The target is an ABM domain-containing protein from Pseudomonas.

Target sequence: MSSRVYVMASFVVKPQGLETMRGVLAELSRQTALEPGCLEYAYYQSLANPLEFSSFEVWEDPDSEARHWQTPHLQAALAQASDLLQGDARIVKYQRVTG

Starting nanobody binder, numbered sequentially along the chain: EVQLVESGGGLVQPGGSLRLSCAASGFRFRYYPMHWVRQAPGKGLEWIGRIIVTGDADYAPSLKSLVTISRDNSKNTLYLQMNSLRAEDTATYYCVRDNGGDGPSGLDHWGQGTTVTVSS

Co-folded model of the target and the binder:
């Protein structure tokens, strides 16, 4: 359990980019779920602000999370998302402290 | 408009070192993988390497020990450091943007190139 990496990304989407971003995130999630070492991977829309999104991700170990960054599907998603964001995405890695 | 402008080329002695720069504008540089590609006189294109958004880089096996690719997202600039230069490194060097697509269609914007000449 100590080798698992938990990742949360947060970002704000331009209003006119919302529908396109949903498609980008759906395809990214579909392909990421097939990666070895991807234990959980999903994007969530804020109930308080519909332009705000977060991911919750669980990776088996640091190597699997690092390989994710090398994948064509993540690189394509980042390029497609680049014009849809207000400001920059924030991505933070965590270790579990409870349980 | 996406623009990529290479600089830093010129005449260099064998065994020397040179750093090339590529100034990017018209897009959010930090979100794109970037490549260096070169073309020696009378030859085809040769891939040198790429750098992804995290700063990790991959290189052609034959060049791995001779080159380093880096990026400075605050300056929208891509770099290629070349060491131990030889006559065979004489080429035009191109900065290339990668949109994450499959194969050659993913390399969607190319700079005009900067010429490096290694004189014996």
């Amino acid at each position: 359990m100590s080798s698992r990496v938990y990742v949360m990304a947060s970002f704000v989407v331009k209003p006119q980019g919302l529908e396109t971003m949903r498609g980008v995130l759906a395809e990214l999630s579909r392909q990421t779920a097939l990666e070895p070492g991807c234990l959980e991977y999903a994007y969530y829309q804020s109930l308080a602000n519909p332009l705000e999104f977060s991911s919750f991700e669980v990776w088996e170990d640091p190597d699997s999370e690092a390989r994710h960054w090398q994948t064509p599907h993540l690189q394509a998603a980042l390029a497609q998302a680049s014009d849809l964001l207000q400001g920059d995405a924030r991505i933070v890695k965590y270790q579990r402290v409870t349980g | 408009e996406v623009q990529l402008v290479e600089s830093g080329g010129g005449l260099v002695q064998p065994g020397g070192s040179l750093r090339l720069s590529c100034a990017a504008s018209g897009f959010r540089f930090r979100y794109y993988p970037m490549h260096w590609v070169r073309q020696a006189p009378g030859k085809g294109l040769e891939w040198i390497g790429r750098i992804i958004v995290t700063g990790d880089a991959d290189y052609a096996p034959s060049l791995k020990s001779l080159v380093t690719i880096s990026r400075d997202n605050s300056k929208n600039t891509l770099y290629l450091q070349m060491n131990s230069l030889r006559a065979e490194d004489t080429a035009t060097y191109y900065c290339v943007r990668d949109n994450g697509g499959d194969g050659p269609s993913g390399l969607d914007h190319w700079g005009q190139g900067t010429t490096v000449t290694v004189s014996s």

All structures and binding outcomes here are computed predictions, with no measurements behind them.

Binder Arg28, in CDR1, hydrogen-bonds to the backbone of target Ser82, Leu85 and Gly87 and rests against Ser82. Does R28S weaken the interaction?

Result: Yes, it is predicted to weaken it greatly, and no reliable binding pose emerges. Serine is probably too short to reach the backbone groups that arginine bridges. The starting design remains the parent sequence.

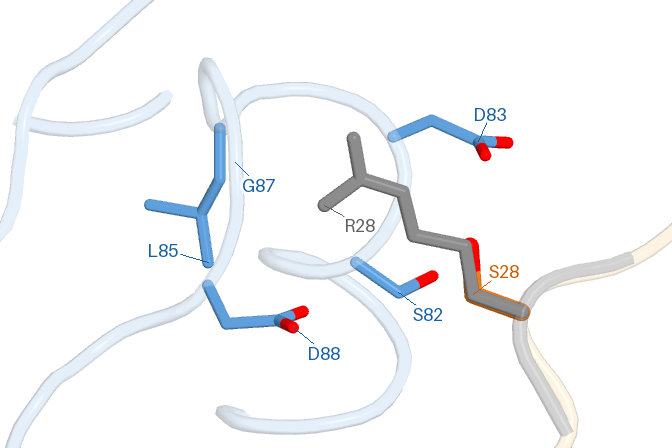
R28S laid onto the parent's pose, with the old side chain gray, the new one orange, and target Ser82, Asp83, Leu85, Gly87 and Asp88 blue. Here and below, any dashes link polar atoms that lie close in one sampled model; the text goes by what most predictions agree on, which may be fewer bonds.

Binder Asn99, in CDR3, only grazes target Gln75, Ala76 and Ala79. Is the N99L mutant a gain, a loss, or neutral for binding?

Result: A predicted gain, and N99L joins the parent sequence. Leu99 touches the same residues just as lightly, but binder Tyr32 now leans on target Ser82, and binder Gly101 forms a backbone-to-backbone hydrogen bond with target Pro72. The benefit may be indirect, with leucine settling the neighboring loops against the target helix.

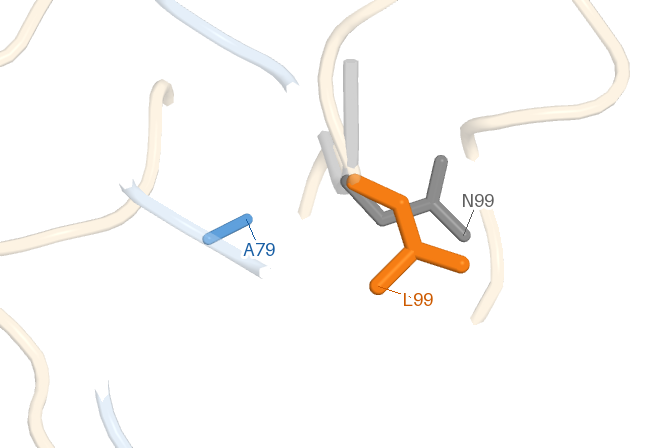
N99L beside target Ala79.

Binder Gly100 makes only faint contact with target Pro72, Gln75 and Ala76. Does the G100P mutant hold on to the target more tightly?

Result: Seemingly not; its modelled grip loosens. Pro100 sits against target Gln75 and Ala76, but the hydrogen bond from binder Gly101 to target Pro72 disappears. Binder Tyr31 and Tyr32 also lose their packing against target Asp88 and Ser82, respectively. Proline may force a loop shape that costs more than its new contacts repay.

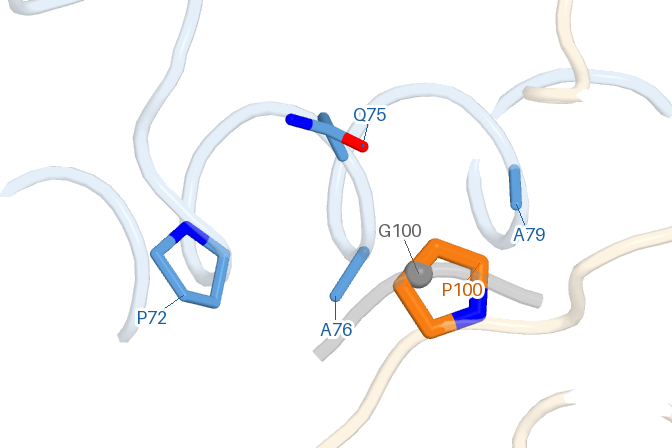
G100P with target Pro72, Gln75, Ala76 and Ala79.

In the parent sequence, binder Arg28 still bonds to the backbone of target Ser82, Leu85 and Gly87, while lying near the like charge of target Lys14. Is R28Q enhancing, neutral, or detrimental to affinity?

Result: Strongly detrimental in the prediction, which finds no dependable pose. Glutamine removes the possible repulsion, but it probably cannot replace arginine's reach and spread of hydrogen-bond donors.

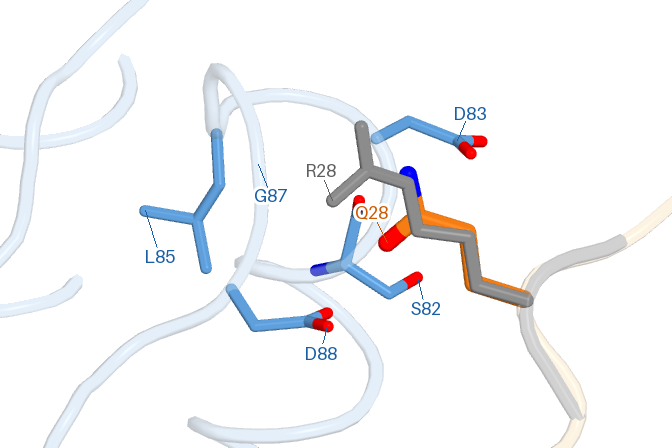
R28Q laid onto the parent's pose, near target Ser82, Asp83, Leu85, Gly87 and Asp88.

Binder Tyr32 lies against target Ala79 and Ser82 and hydrogen-bonds to Ser82. What's the binding verdict on Y32M?

Result: Unfavorable, with much weaker predicted binding and an uncertain placement on the target. Methionine offers neither a flat ring to lay on the helix nor a hydroxyl for the serine, and either omission could matter.

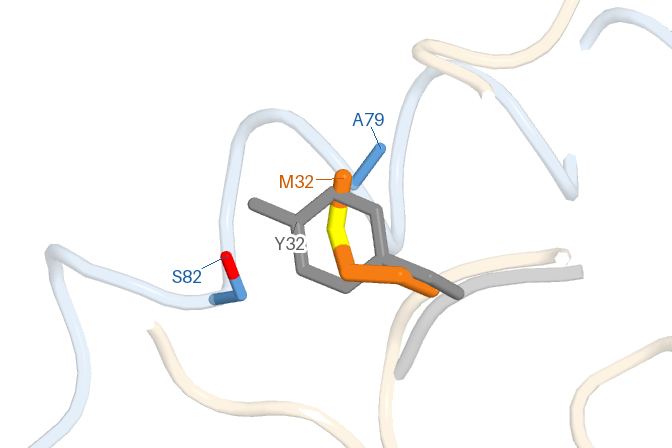
Y32M beside target Ala79 and Ser82.

Binder Gly100 skims target Pro72, Gln75 and Ala76. Quick sanity check on G100R: gain, loss, or wash?

Result: A large computed loss, with no trustworthy pose. A long, charged side chain may be hard to fit where CDR3 passes this uncharged stretch of helix, and the loop also gives up glycine's flexibility.

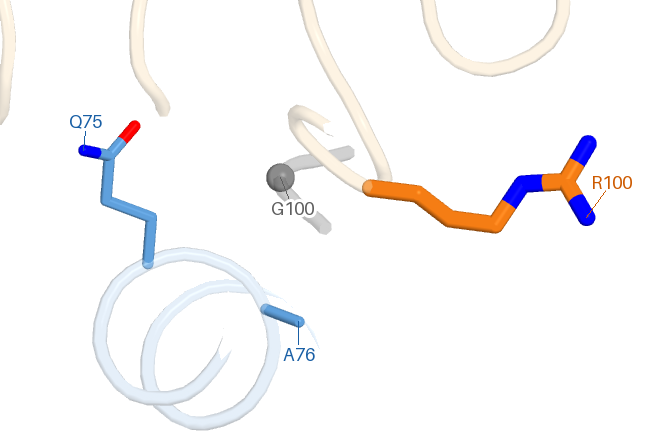
R100 from the G100R edit laid onto the parent's pose, near target Gln75 and Ala76.

Binder Pro33, in CDR1, rests on target Gln75. Does P33D weaken the interaction between binder and target?

Result: Yes, the predicted interaction is far weaker, and no convincing complex forms. Proline probably both supplies a nonpolar contact and braces the loop next to binder Tyr31 and Tyr32. Aspartate would do neither, and its charge is costly to bury.

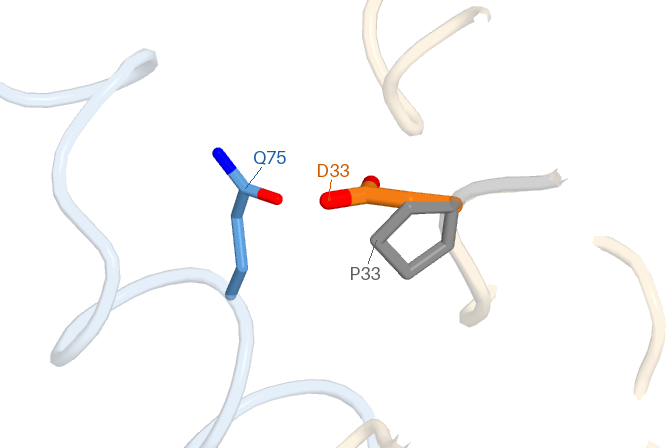
P33D laid onto the parent's pose, beside target Gln75.

Binder Arg30 lies against target Asp88 and forms a salt bridge with it. Should the R30N mutant be labelled gain, loss, or neutral?

Result: Loss, and a large one in the prediction, which cannot place the binder reliably. Asparagine is short and neutral, so the likely cause is the missing charge pair with this acidic target loop residue.

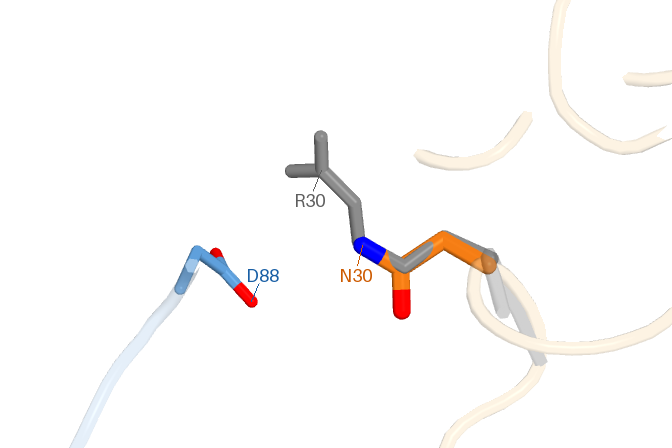
R30N laid onto the parent's pose, beside target Asp88.

Binder Gly100 brushes target Pro72, Gln75 and Ala76, and alanine would add a single methyl group. Does the G100A mutant hold the target more tightly?

Result: Seemingly not; its predicted grip loosens sharply, and the pose is unresolved. That so small an addition is disruptive suggests the loop needs backbone angles that favor glycine, or has very little room here.

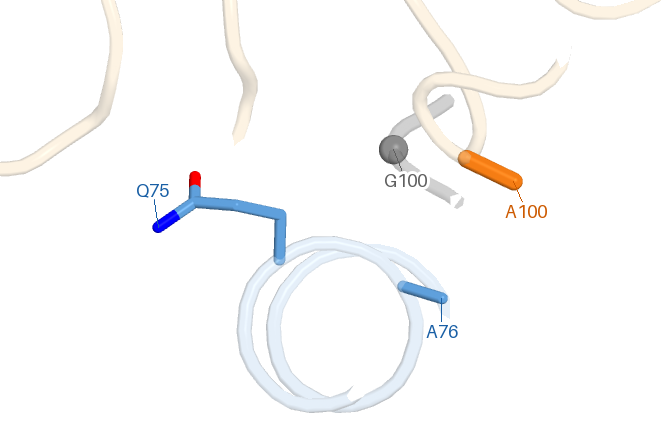
G100A with target Gln75 and Ala76.

Binder Ile52, in CDR2, makes only light contact with target Trp69, Gln70 and Gln75 in the parent sequence. Is the effect of I52L on affinity enhancing, neutral, or detrimental?

Result: Predicted to be highly detrimental, with no credible pose. The light contacts do not explain so large an effect. Isoleucine's branching close to the backbone may help shape CDR2 in a way leucine cannot.

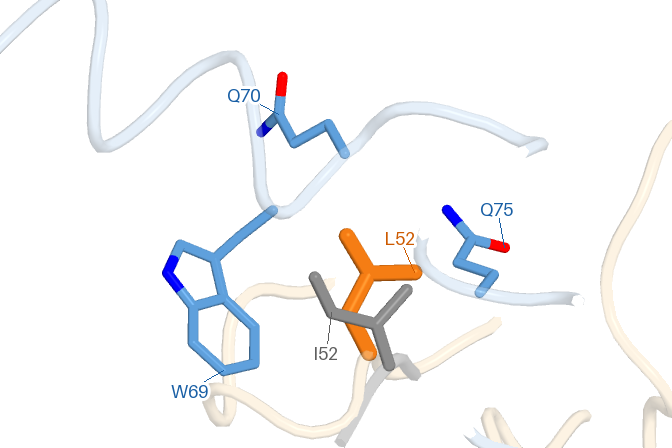
I52L with target Trp69, Gln70 and Gln75.

Binder Val53, in CDR2, sits against target Trp69 and Leu78. What's the binding verdict on V53F?

Result: Favorable, with much stronger predicted binding. Phe53 keeps both contacts and also reaches target Ile91, on a strand. The larger ring probably fills this hydrophobic patch more completely, outweighing the loss of binder Arg28's hydrogen bond to the backbone of target Leu85. The parent sequence now carries V53F+N99L.

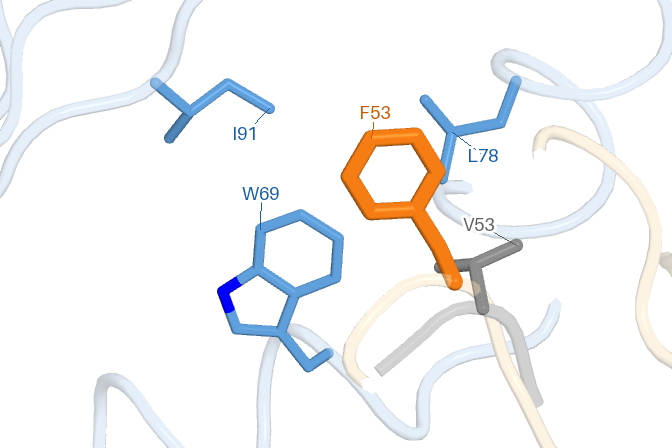
V53F among target Trp69, Leu78 and Ile91.

In the new parent sequence, binder Gly100 still only grazes target Pro72, Gln75 and Ala76. Quick check on G100N: gain, loss, or wash?

Result: A large predicted loss. Asn100 rests on target Ala76, but binder Gly101 loses its backbone hydrogen bond to target Pro72, as it does with proline. A side chain here again seems to disturb the path of the loop.

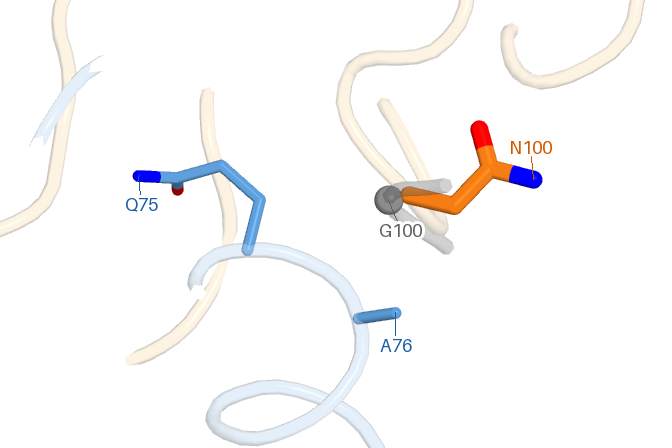
G100N with target Gln75 and Ala76.

The backbone of binder Gly101 hydrogen-bonds to that of target Pro72. Does G101S weaken the interaction?

Result: Yes, it weakens the modelled interaction. The hydrogen bond is gone, and Ser101 merely brushes target Ala76. Serine has the same backbone bonding groups, so the likely problem is that it less readily adopts the shape that lines them up.

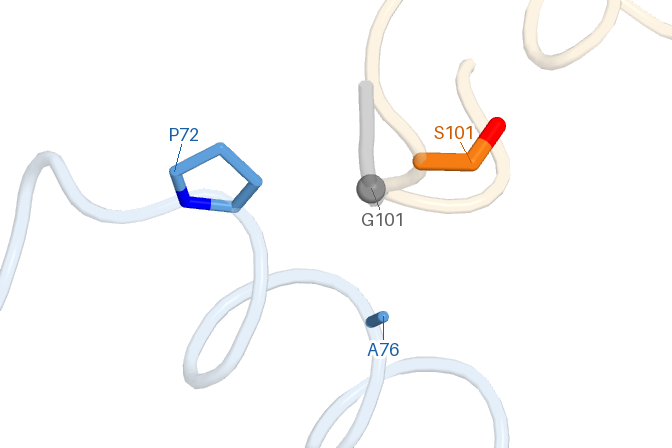
G101S with target Pro72 and Ala76.

Binder Arg28 now bonds to the backbone of target Ser82 and Gly87, leans on Ser82 and forms a salt bridge with target Asp88. Is the R28H mutant a gain, a loss, or neutral?

Result: A large computed loss, without a settled pose. Histidine is shorter and mostly uncharged at neutral pH. Like serine and glutamine, it probably cannot deliver a positive, hydrogen-bonding tip to this part of the target.

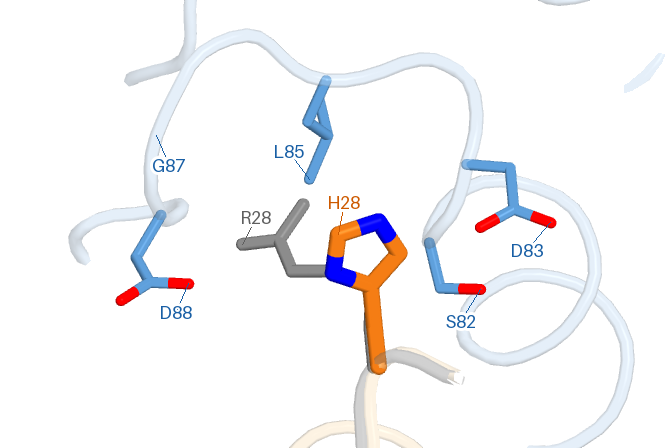
R28H laid onto the parent's pose, near target Ser82, Asp83, Leu85, Gly87 and Asp88.

Binder Phe53 nestles against target Trp69, Leu78 and Ile91. Does the F53L mutant hold on more tightly?

Result: Seemingly not; its predicted grip is far looser. Leu53 keeps only the packing against target Trp69, and although binder Arg28 regains its bond to the backbone of target Leu85, that does not compensate. As with valine, being hydrophobic appears insufficient without the ring's size and shape.

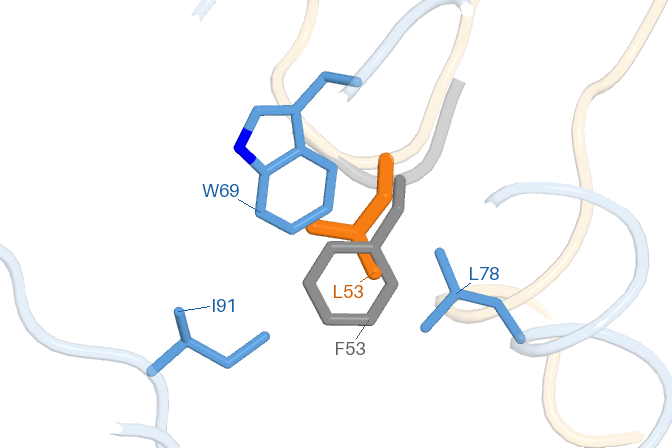
F53L among target Trp69, Leu78 and Ile91.

Binder Tyr32 now rests on target Ala79 and hydrogen-bonds both to its backbone and to target Ser82. Would Y32R be classed as enhancing, neutral, or detrimental?

Result: Severely detrimental to predicted affinity, leaving the pose in doubt. Arginine can donate hydrogen bonds yet fares badly, as methionine does. This suggests the site prefers a rigid ring with a well-placed hydroxyl to a flexible chain.

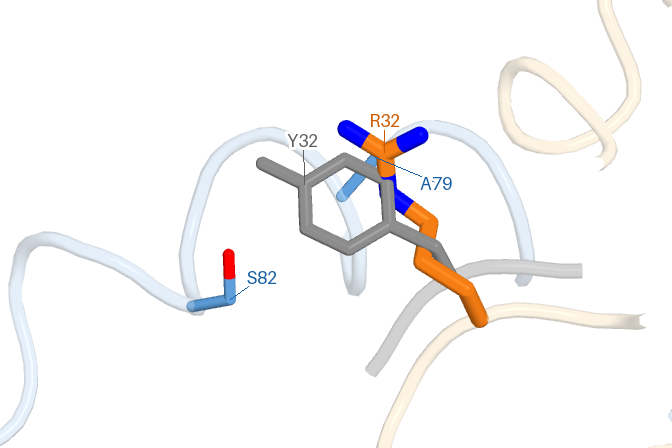
Y32R beside target Ala79 and Ser82.

Binder Gly100 sits at the fringe of target Pro72, Gln75 and Ala76. What's the binding verdict on G100I?

Result: Unfavorable, with far weaker binding expected and no well-defined complex. Hydrophobic bulk is disfavored along with small, polar, charged and cyclic replacements, which points to glycine's backbone freedom as the likely requirement.

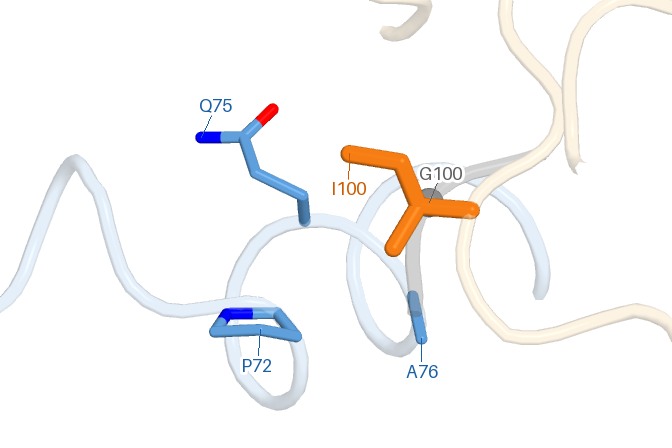
G100I with target Pro72, Gln75 and Ala76.

The ring of binder Phe53 contacts target Trp69, Leu78 and Ile91. Quick sanity check on F53E: gain, loss, or wash?

Result: A large predicted loss, with no reliable placement of the binder. Glutamate would give up the ring's broad packing and push a charge against nonpolar side chains, probably at a high cost in lost hydration.

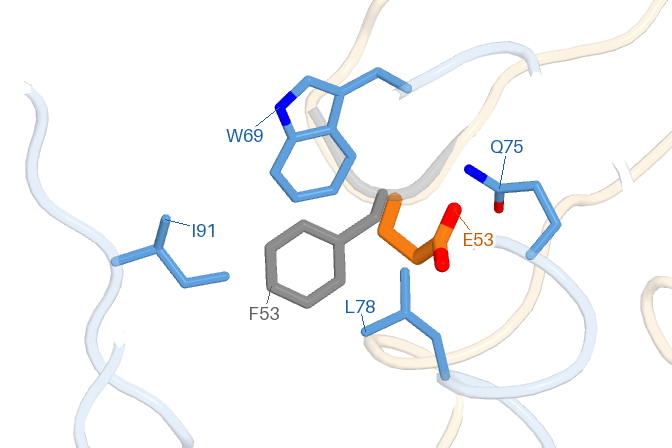
F53E laid onto the parent's pose, near target Trp69, Gln75, Leu78 and Ile91.

The best design overall is V53F+N99L. It is predicted to bind far better than the starting nanobody, though confidence in its modelled interface is moderate.

Final sequence: EVQLVESGGGLVQPGGSLRLSCAASGFRFRYYPMHWVRQAPGKGLEWIGRIIFTGDADYAPSLKSLVTISRDNSKNTLYLQMNSLRAEDTATYYCVRDLGGDGPSGLDHWGQGTTVTVSS

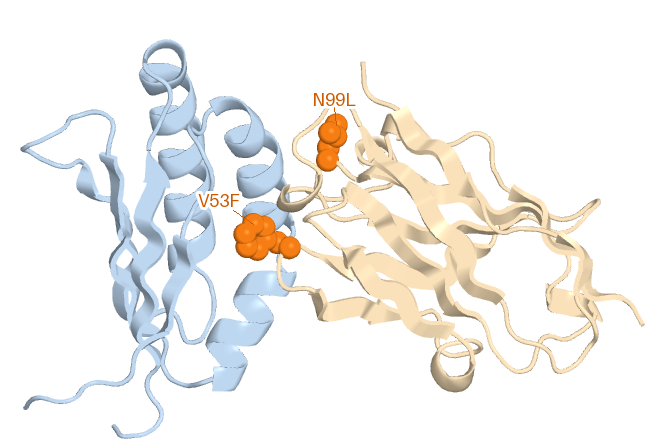
The whole final complex, with the target pale blue, the binder pale orange, and the side chains changed by V53F+N99L as orange spheres.

Against this target, the predictions favor a large aromatic side chain at binder position 53, where phenylalanine spans target Trp69, Leu78 and Ile91. Beside it, binder Ile52 packs against target Trp69 and Gln75 and is preferred to leucine. Binder Arg50 and Thr54 contact target Gln70 and Trp69, respectively, but no edit tests them.

In CDR1, the predictions favor long, positive side chains: binder Arg28 for the backbone of target Ser82 and Gly87, and both Arg28 and Arg30 for target Asp88. They also favor the ring and hydroxyl of binder Tyr32 at target Ala79 and Ser82, and binder Pro33 against target Gln75. Binder Tyr31, also untested, lies against target Leu78, Ser82 and Leu85 and hydrogen-bonds to Asp88 and the backbone of Ala89.

In CDR3, they favor binder Leu99 followed by Gly100 and Gly101, an arrangement that appears to let the loop's backbone bond to target Pro72. The changes they disfavor are adding side chains to those glycines, shortening or neutralizing the CDR1 arginines, trading Tyr32 for a flexible chain, shrinking Phe53, and placing an acid at binder position 33 or 53.